Designing a minibinder for a Psychrobacter DUF1643 protein

The target is a DUF1643 domain-containing protein from Psychrobacter, possibly a single domain of it. The site combines a strand near its N-terminus with a neighbouring helical surface.

Target sequence: MLKQATISTCDQYRYDLIRKWNPDGKNLVSLIGLNPSTADANKDDPTLVRCMNFSKALGFDGLILVNLFAYRSTSPKAMKEFINPIGEKNNAYIIDAIARTNKTILCWGNHGSHESRDIDVLKLIRQYREEYFCFGKTKNNQPKHPLYLSKETSLESFLIL

Starting binder, 74 residues: MKKPKRLTPEEIRRLFNAAVAKQGKPTPESYRRFAAVARRLAALGLPPEDIGIIAIVIVSDTVEVTTDDEEDDQ

Folding the sequences together gives this model.
Amino acid sequence: MLKQATISTCDQYRYDLIRKWNPDGKNLVSLIGLNPSTADANKDDPTLVRCMNFSKALGFDGLILVNLFAYRSTSPKAMKEFINPIGEKNNAYIIDAIARTNKTILCWGNHGSHESRDIDVLKLIRQYREEYFCFGKTKNNQPKHPLYLSKETSLESFLIL
Amino acid sequence: MKKPKRLTPEEIRRLFNAAVAKQGKPTPESYRRFAAVARRLAALGLPPEDIGIIAIVIVSDTVEVTTDDEEDDQ
């Protein structure tokens, strides 16, 4: 399996993470999550494992994980307390992840509203593709985080108004 | 969004030269990476001015870490 990550030279930001379990496959999915853990290209965390399992079950050959905030942190609280959690290159990596993949799944959870980042990213990405997806919505209309999904979860359309 | 457009090698070179004029540090590796990104963004339908800006950001000042597992996952 191919494992890649793009990390800033200052080591504070992870702009993307890639897993390809079918090395010759071209059917890739992008996921836009909340923020990276401190794990690197060589280590999987529970969120990534679930994303890979759902993506495999949906018939994809690999995934590209990008986030609303590129700042590497162990918790949403630590991310929210950091002065520059987005990362200056993050929007470019989000757009390129969309360009490299056949579908994009939103899965950042309720913390995505921090500093209105969810709204800013939705405005950014709506111009590049007609359809976006999620694993369901929270009570606050945020796309659900992967850790809170059942095995029976299916994709739903996520309409950007 | 606009329909996908294929960029010619000449168009890619012009976009690269314009972007480098703003950034100032081209390398042979950065051109090849730039061209790959530019082709993807054009296929997504981005206008040329946005393609150059985004592509040069992606190829600048980052560390790509790559590993391959000895065995494929089943």
């Amino acid at each position: 399996m191919l494992k890649q990550a793009t990390i800033s030279t200052c080591d504070q930001y992870r702009y993307d993470l890639i897993r390809k379990w079918n090395p010759d496959g071209k059917n890739l999915v992008s996921l836009i999550g909340l923020n990276p853990s401190t794990a690197d290209a060589n280590k999987d965390d529970p969120t990534l494992v679930r994303c890979m399992n759902f993506s495999k079950a949906l018939g994809f050959d690999g995934l590209i994980l990008v986030n609303l905030f590129a700042y590497r942190s162990t918790s949403p609280k630590a991310m929210k307390e950091f002065i520059n959690p987005i990362g200056e290159k993050n929007n470019a990596y989000i757009i390129d992840a969309i360009a490299r993949t056949n579908k994009t799944i939103l899965c950042w959870g309720n913390h995505g509203s921090h500093e209105s980042r969810d709204i800013d990213v939705l405005k950014l990405i709506r111009q590049y593709r007609e359809e976006y997806f999620c694993f369901g919505k929270t009570k606050n209309n945020q796309p659900k985080h992967p850790l809170y999904l059942s095995k029976e979860t299916s994709l739903e359309s996520f309409l950007i108004l | 969004m606009k329909k996908p457009k294929r960029l010619t090698p000449e168009e890619i070179r012009r976009l690269f030269n314009a972007a480098v004029a703003k950034q100032g540090k081209p390398t042979p590796e950065s051109y090849r990476r730039f061209a790959a990104v530019a082709r993807r963004l054009a296929a997504l339908g981005l206008p040329p001015e946005d393609i150059g800006i985004i592509a040069i950001v992606i190829v600048s000042d980052t560390v790509e870490v790559t590993t391959d597992d000895e065995e494929d996952d089943q």

The binder's second and third helices lie against the target's K89 to R100 helix and Y128, and a short binder strand pairs with the target's K3 to I7. Every structure and binding change here is a computer prediction, not an observation. Substitutions always refer to the binder, and each variant is built from and compared with the best design so far.

1. Q: Binder V37 grazes target D96, and binder L46 rests against target I95 and Y128. How does V37R with L46M affect predicted binding? A: It probably falls far below the starting design. No reliable complex emerges. A long, charged arginine may crowd the interface, or methionine may fit less well than leucine; the two cannot be separated.

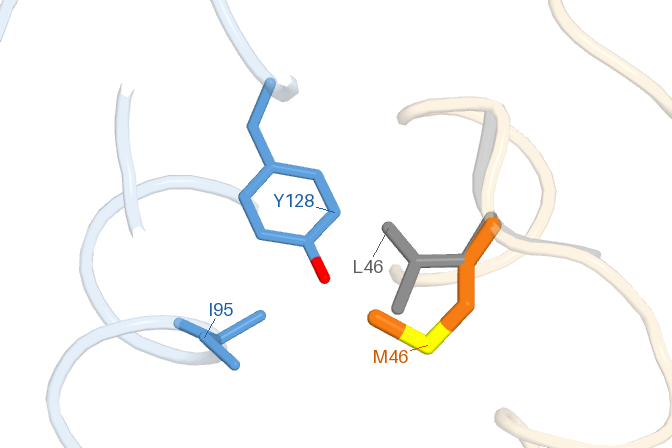
L46M beside target I95 and Y128, with the old side chain gray, the new one orange and target residues blue. In every panel, a dashed line is a polar contact in that particular model; a bond that most other predictions lack is treated as absent in the text.

2. Q: Binder M1 touches target Y128, while binder R40 forms a salt bridge with target D96 and lies against target R100. What is the predicted consequence of M1W with R40E? A: Probably much weaker engagement, with no trustworthy placement of the binder. Glutamate would face D96 with a like charge, though the bulky tryptophan could also be responsible.

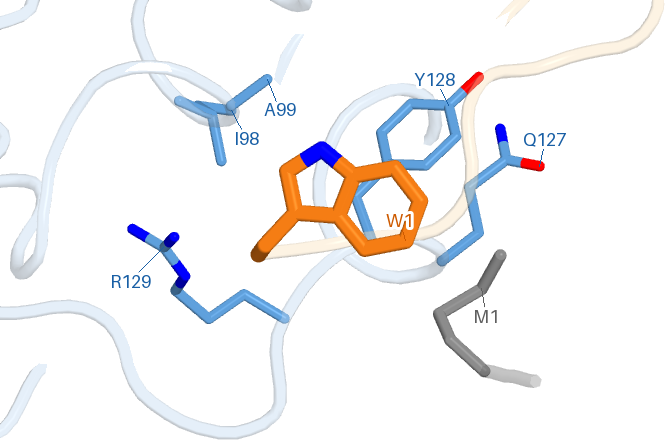
M1W near target Q127, Y128 and R129, with the variant laid onto the earlier pose.

3. Q: Binder D61 makes a backbone hydrogen bond with target K89, and binder E64 hydrogen-bonds to target Q4. Does D61E with E64R strengthen modelled binding? A: No, it stays about the same, and neither is kept. E61 retains the K89 bond, R64 only brushes target A5 and T6, and binder M1 leaves target Y128.

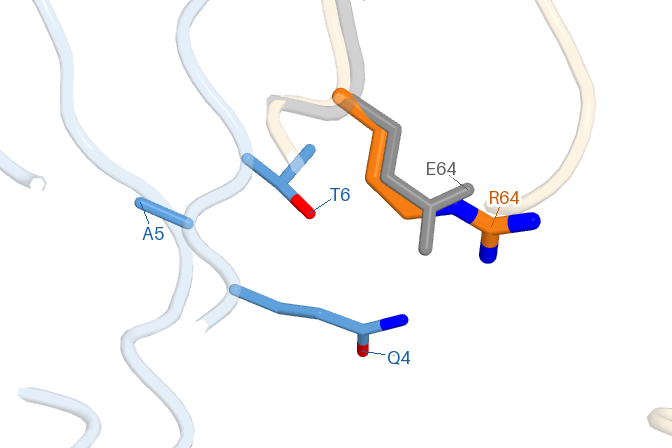
E64R beside target Q4, A5 and T6.

4. Q: Binder K2 has no lasting contact, and binder E64 bonds to target Q4. Is the K2L, E64R variant expected to bind more tightly? A: Yes, it is predicted to, and both are carried forward. Binder L2 lies against target Q127 and Y128 and forms a backbone-to-backbone hydrogen bond with Q127, while binder M1 reaches target E130. R64 again only skims target A5 and T6. Leucine against an aromatic ring is a plausible source of the gain, but K2L is never tested alone.

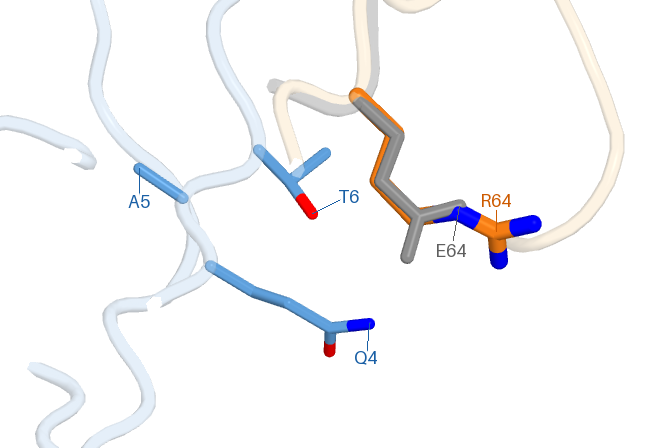
E64R near target Q4, A5 and T6.

5. Q: Binder S60 ends the third helix and makes a backbone hydrogen bond with target K89; binder D72, in the tail, grazes target M1. How does S60F with D72Q compare with the best design so far? A: It probably outperforms it, and both are kept. Neither new residue holds a contact, but neighbours rearrange. The backbone bond to K89 passes from binder D61 to T62, and binder V63 replaces T62 against target T6. The benefit may be indirect.

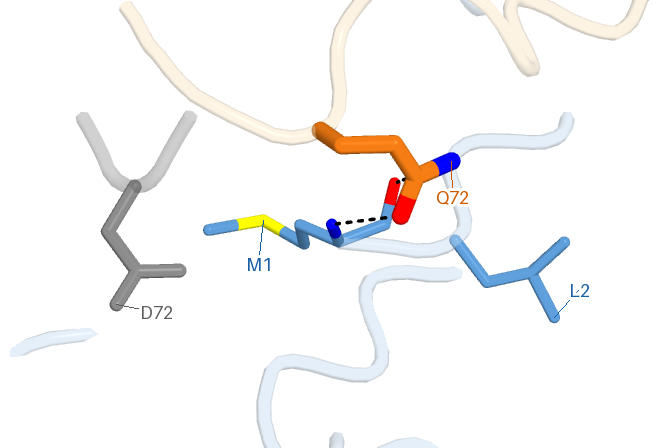
D72Q near target M1 and L2, with the old binder laid onto the new pose.

6. Q: Binder L46 contacts target I95 and Y128, and binder V63 contacts target T6. What do L46N and V63R mean for predicted engagement? A: It is probably far weaker, and the model cannot settle on a complex. Both replace small or medium hydrophobic side chains with polar ones that are costly to bury, so either could be the cause.

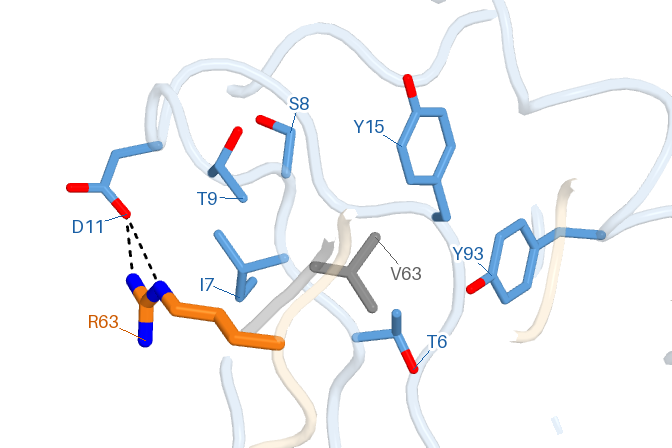
V63R among target T6, I7, T9 and D11.

7. Q: Binder Q72 makes no persistent contact. Does the reversal Q72D strengthen computed binding? A: No, it is about the same, and Q72 stays. The aspartate merely grazes target M1. This indifference suggests that S60F supplies the gain in variant 5.

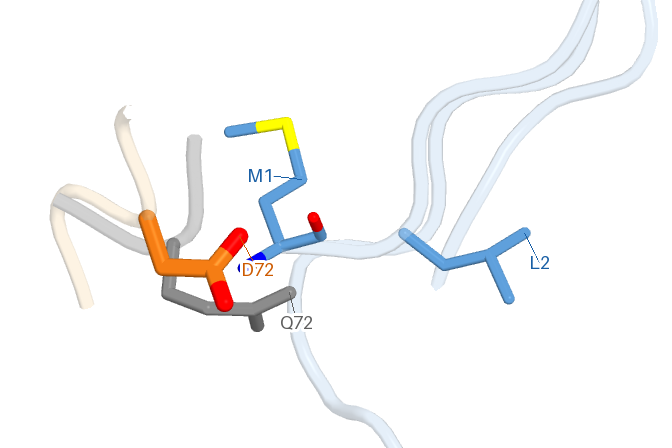
Q72D near target M1 and L2.

8. Q: Binder L44 sits against target I98, A99 and Y128, with binder L46 alongside on target I95 and Y128. Is the L44H, L46K variant predicted to bind more tightly? A: No, predicted binding is far weaker, with no dependable bound structure. This target patch is largely nonpolar and probably cannot compensate histidine and lysine for the water they would shed.

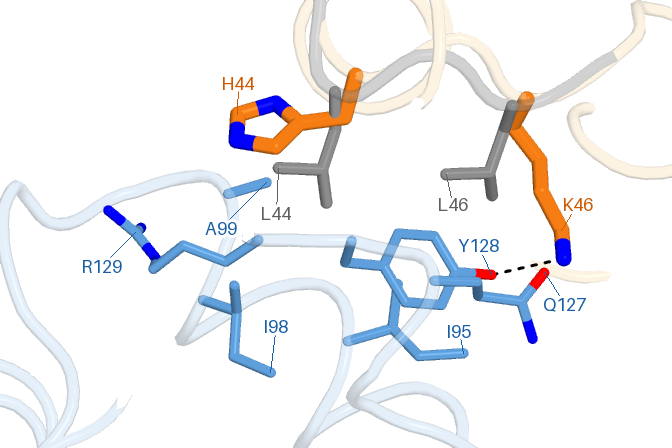
L44H and L46K facing target I95, I98, A99 and Y128.

9. Q: Binder R40 pairs with target D96 and contacts target A99 and R100; binder V57 rests on target K89 and A92. How does R40Q with V57N affect the design? A: It probably does far worse than the best design so far. Q40 loses the salt bridge and hardly reaches the target, and binder L2 lets go of target Q127. N57 keeps valine's contacts and adds a hydrogen bond to K89. The lost charge pair is a likely cost, although asparagine may also suit the nonpolar A92 poorly.

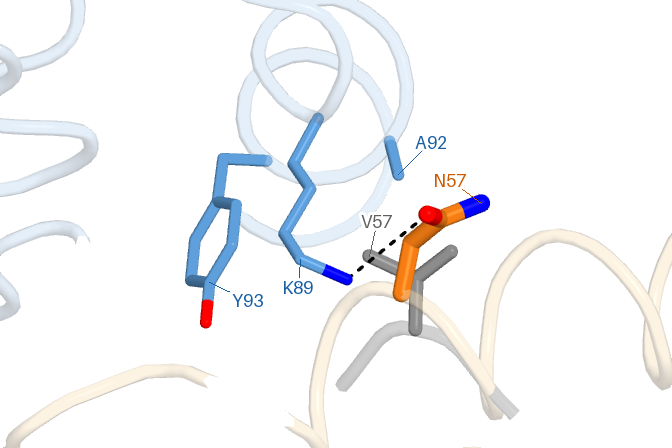
V57N beside target K89, A92 and Y93.

10. Q: Binder L41, in the second helix, only lightly touches target I95, D96 and A99. What is the predicted effect of L41N on engagement? A: Probably a large loss, with no credible complex. Such light contacts hardly explain it. Leucine may support the binder's own core, and asparagine is also a poor helix former.

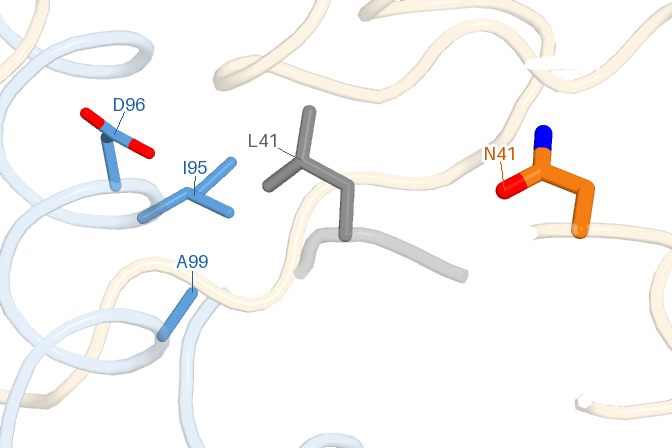
L41N near target I95, D96 and A99, with the variant laid onto the earlier pose.

11. Q: Binder R64 now lies against target I7, pairs with its backbone and forms a salt bridge with target D11, despite the nearby positive target R72. Does R64I strengthen modelled binding? A: No, it gets far weaker, and the binder's position becomes uncertain. Isoleucine suits strands but cannot pair with D11. Since glutamate also gives a complex here in earlier designs, this position may need a long polar side chain more generally.

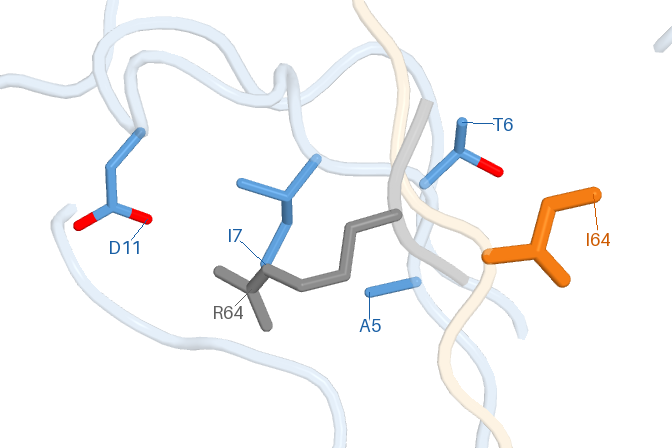
R64I beside target A5, T6, I7 and D11.

12. Q: Binder V63 touches target T6 just before the paired strand. Is the V63Y variant expected to bind more tightly? A: No, the prediction is much weaker binding. Tyrosine reaches target I7, S8, T9 and D11, hydrogen-bonding to D11 and the I7 backbone. However, binder I54 loses target I95, and binder D61 and T62 lose interactions with target K89. The large ring seems to gain local contacts by shifting the rest of the interface.

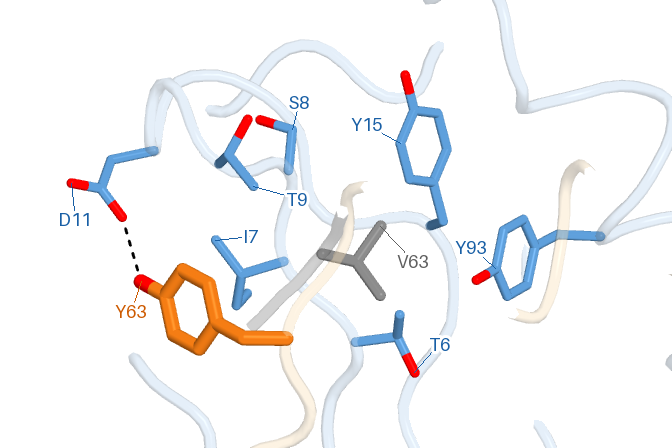
V63Y among target T6, I7, S8, T9 and D11.

13. Q: Binder D61 lies against target K89 without a salt bridge. How does D61E alone compare with the best design so far? A: It probably does better, and is carried forward. E61 keeps the contact and adds a salt bridge to K89, presumably because the extra methylene brings its charge within reach. No such bridge forms in variant 3, so the surrounding residues appear to matter.

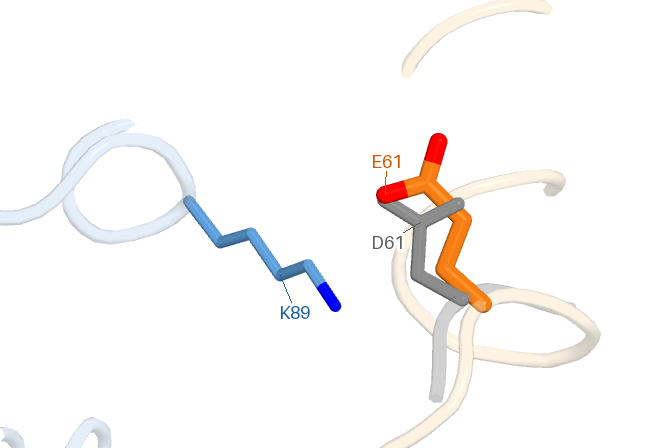
D61E beside target K89.

14. Q: Binder V57 sits against target K89 and A92. What does V57L do to predicted engagement? A: It probably weakens it. Leucine keeps both contacts and gains a backbone hydrogen bond with K89, but binder E61 no longer rests on K89, binder I54 leaves target I95, and binder T62 leaves target T9. The longer side chain may displace its neighbours.

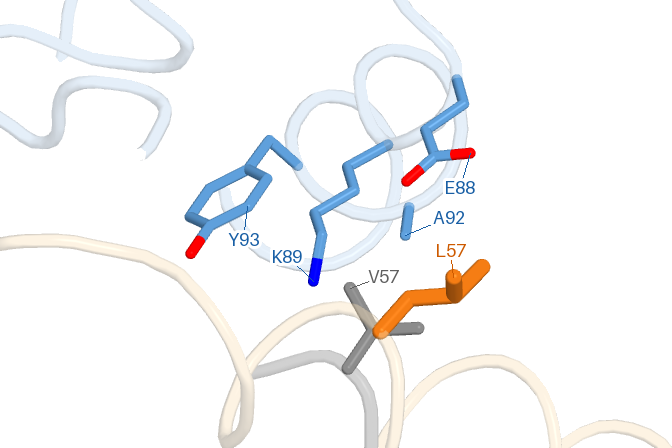
V57L beside target E88, K89, A92 and Y93.

15. Q: Neither binder E11, in the first helix, nor binder F60 keeps a contact with the target. Does E11Q with F60S strengthen computed binding? A: No, it becomes far weaker. Q11 stays off the target. S60 hydrogen-bonds to target K89, while the backbone bond to K89 returns from binder T62 to position 61. This partly reverses the rearrangement in variant 5, suggesting that phenylalanine helps position the loop, though E11Q may contribute.

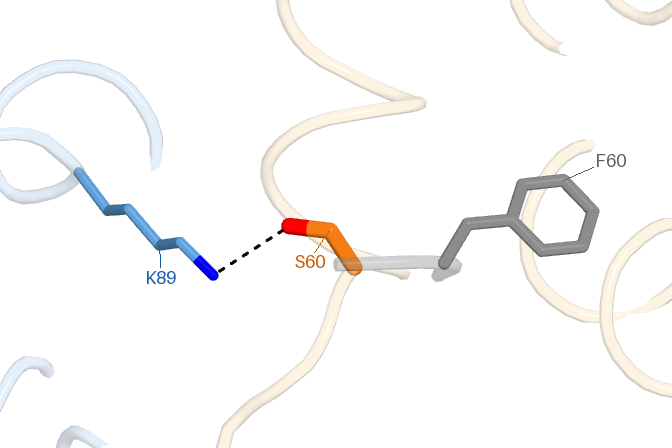
F60S beside target K89.

16. Q: Binder L44 contacts target I98, A99 and Y128, and binder D68 pairs backbone to backbone with target K3. Is the L44E, D68H variant predicted to bind more tightly? A: No, predicted binding drops sharply, leaving no reliable complex. Burying a carboxylate in the nonpolar patch is a likely penalty, consistent with variant 8, but histidine could also disturb the strand's end.

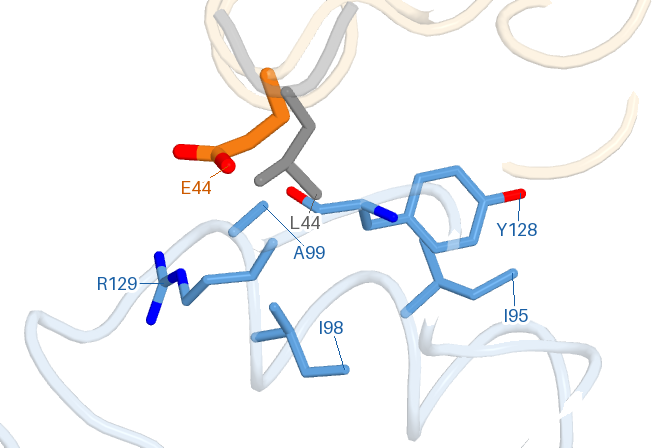
L44E facing target I95, I98, A99 and Y128.

17. Q: Binder V20 lies in the first helix, away from the target. How does V20G compare with the best design so far? A: It probably underperforms. Glycine makes no contact either, yet binder T62 loses target T9 and K89, and binder V63 loses target T6, while binder L46 regains target I95. Glycine may loosen the helix and, through it, the binding face.

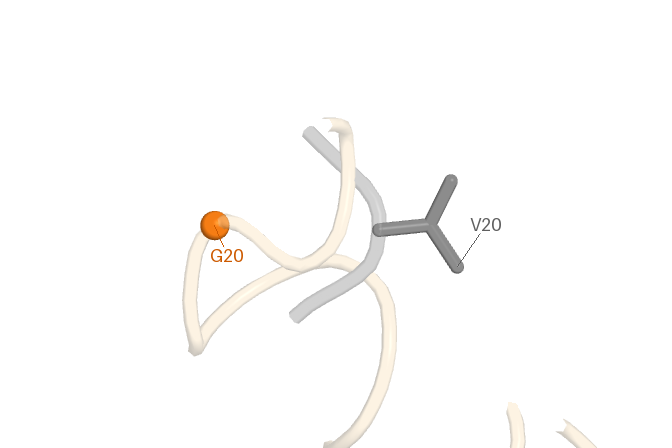
V20G, with the old binder laid onto the new pose and no target residue close enough to draw.

18. Q: Binder R40 bridges to target D96 and lies against target A99 and R100; binder D69 brushes target M1 and L2. What is the predicted consequence of R40V with D69V? A: Probably far weaker engagement, with no convincing bound arrangement. Every replacement of R40 removes the positive partner for D96 and fares badly, although each comes with a second substitution.

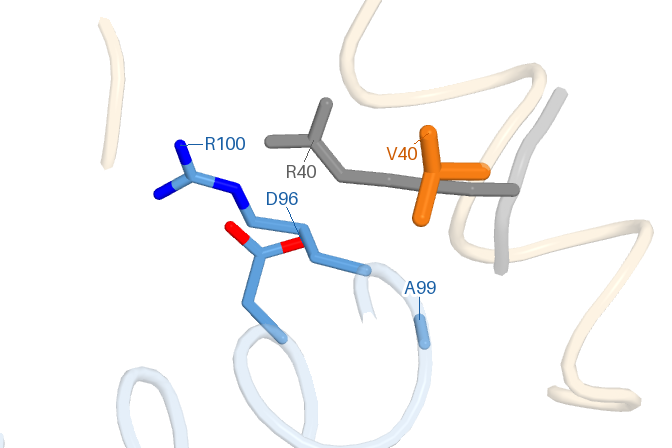
R40V near target D96, A99 and R100, with the variant laid onto the earlier pose.

The best design overall is variant 13, carrying K2L, S60F, D61E, E64R and D72Q. It is predicted to bind far better than the start, with a confidently modelled interface.

Final binder: MLKPKRLTPEEIRRLFNAAVAKQGKPTPESYRRFAAVARRLAALGLPPEDIGIIAIVIVFETVRVTTDDEEQDQ

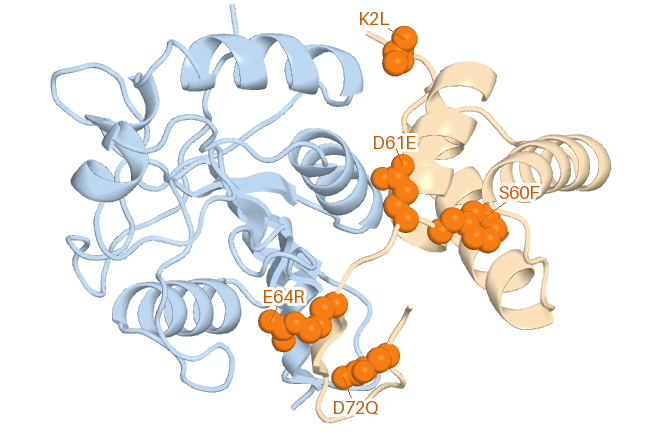
The final complex, with the target pale blue, the binder pale orange and side chains that differ from the start as orange spheres.

On this target, the predictions favor hydrophobic side chains against the helical surface: binder L2, L44 and L46 around target Y128, with L44 also covering target I98 and A99, and binder I54, V57 and I58 around target A92. They favor complementary charges nearby, with binder R40 facing target D96, binder E61 facing target K89 and binder R64 facing target D11. Binder residues 64, 66 and 68 pair their backbones with target I7, A5 and K3. Binder V20, L41 and F60 appear to help indirectly, while position 72 accepts glutamine or aspartate.

The predictions disfavor polar or charged residues at binder positions 41, 44 and 46, and loss of the arginine at 40, though the evidence for 40, 44 and 46 comes from paired substitutions. They also disfavor larger side chains at 57 and 63, isoleucine at 64 and glycine at 20. A new local contact is a poor trade if it displaces those around it.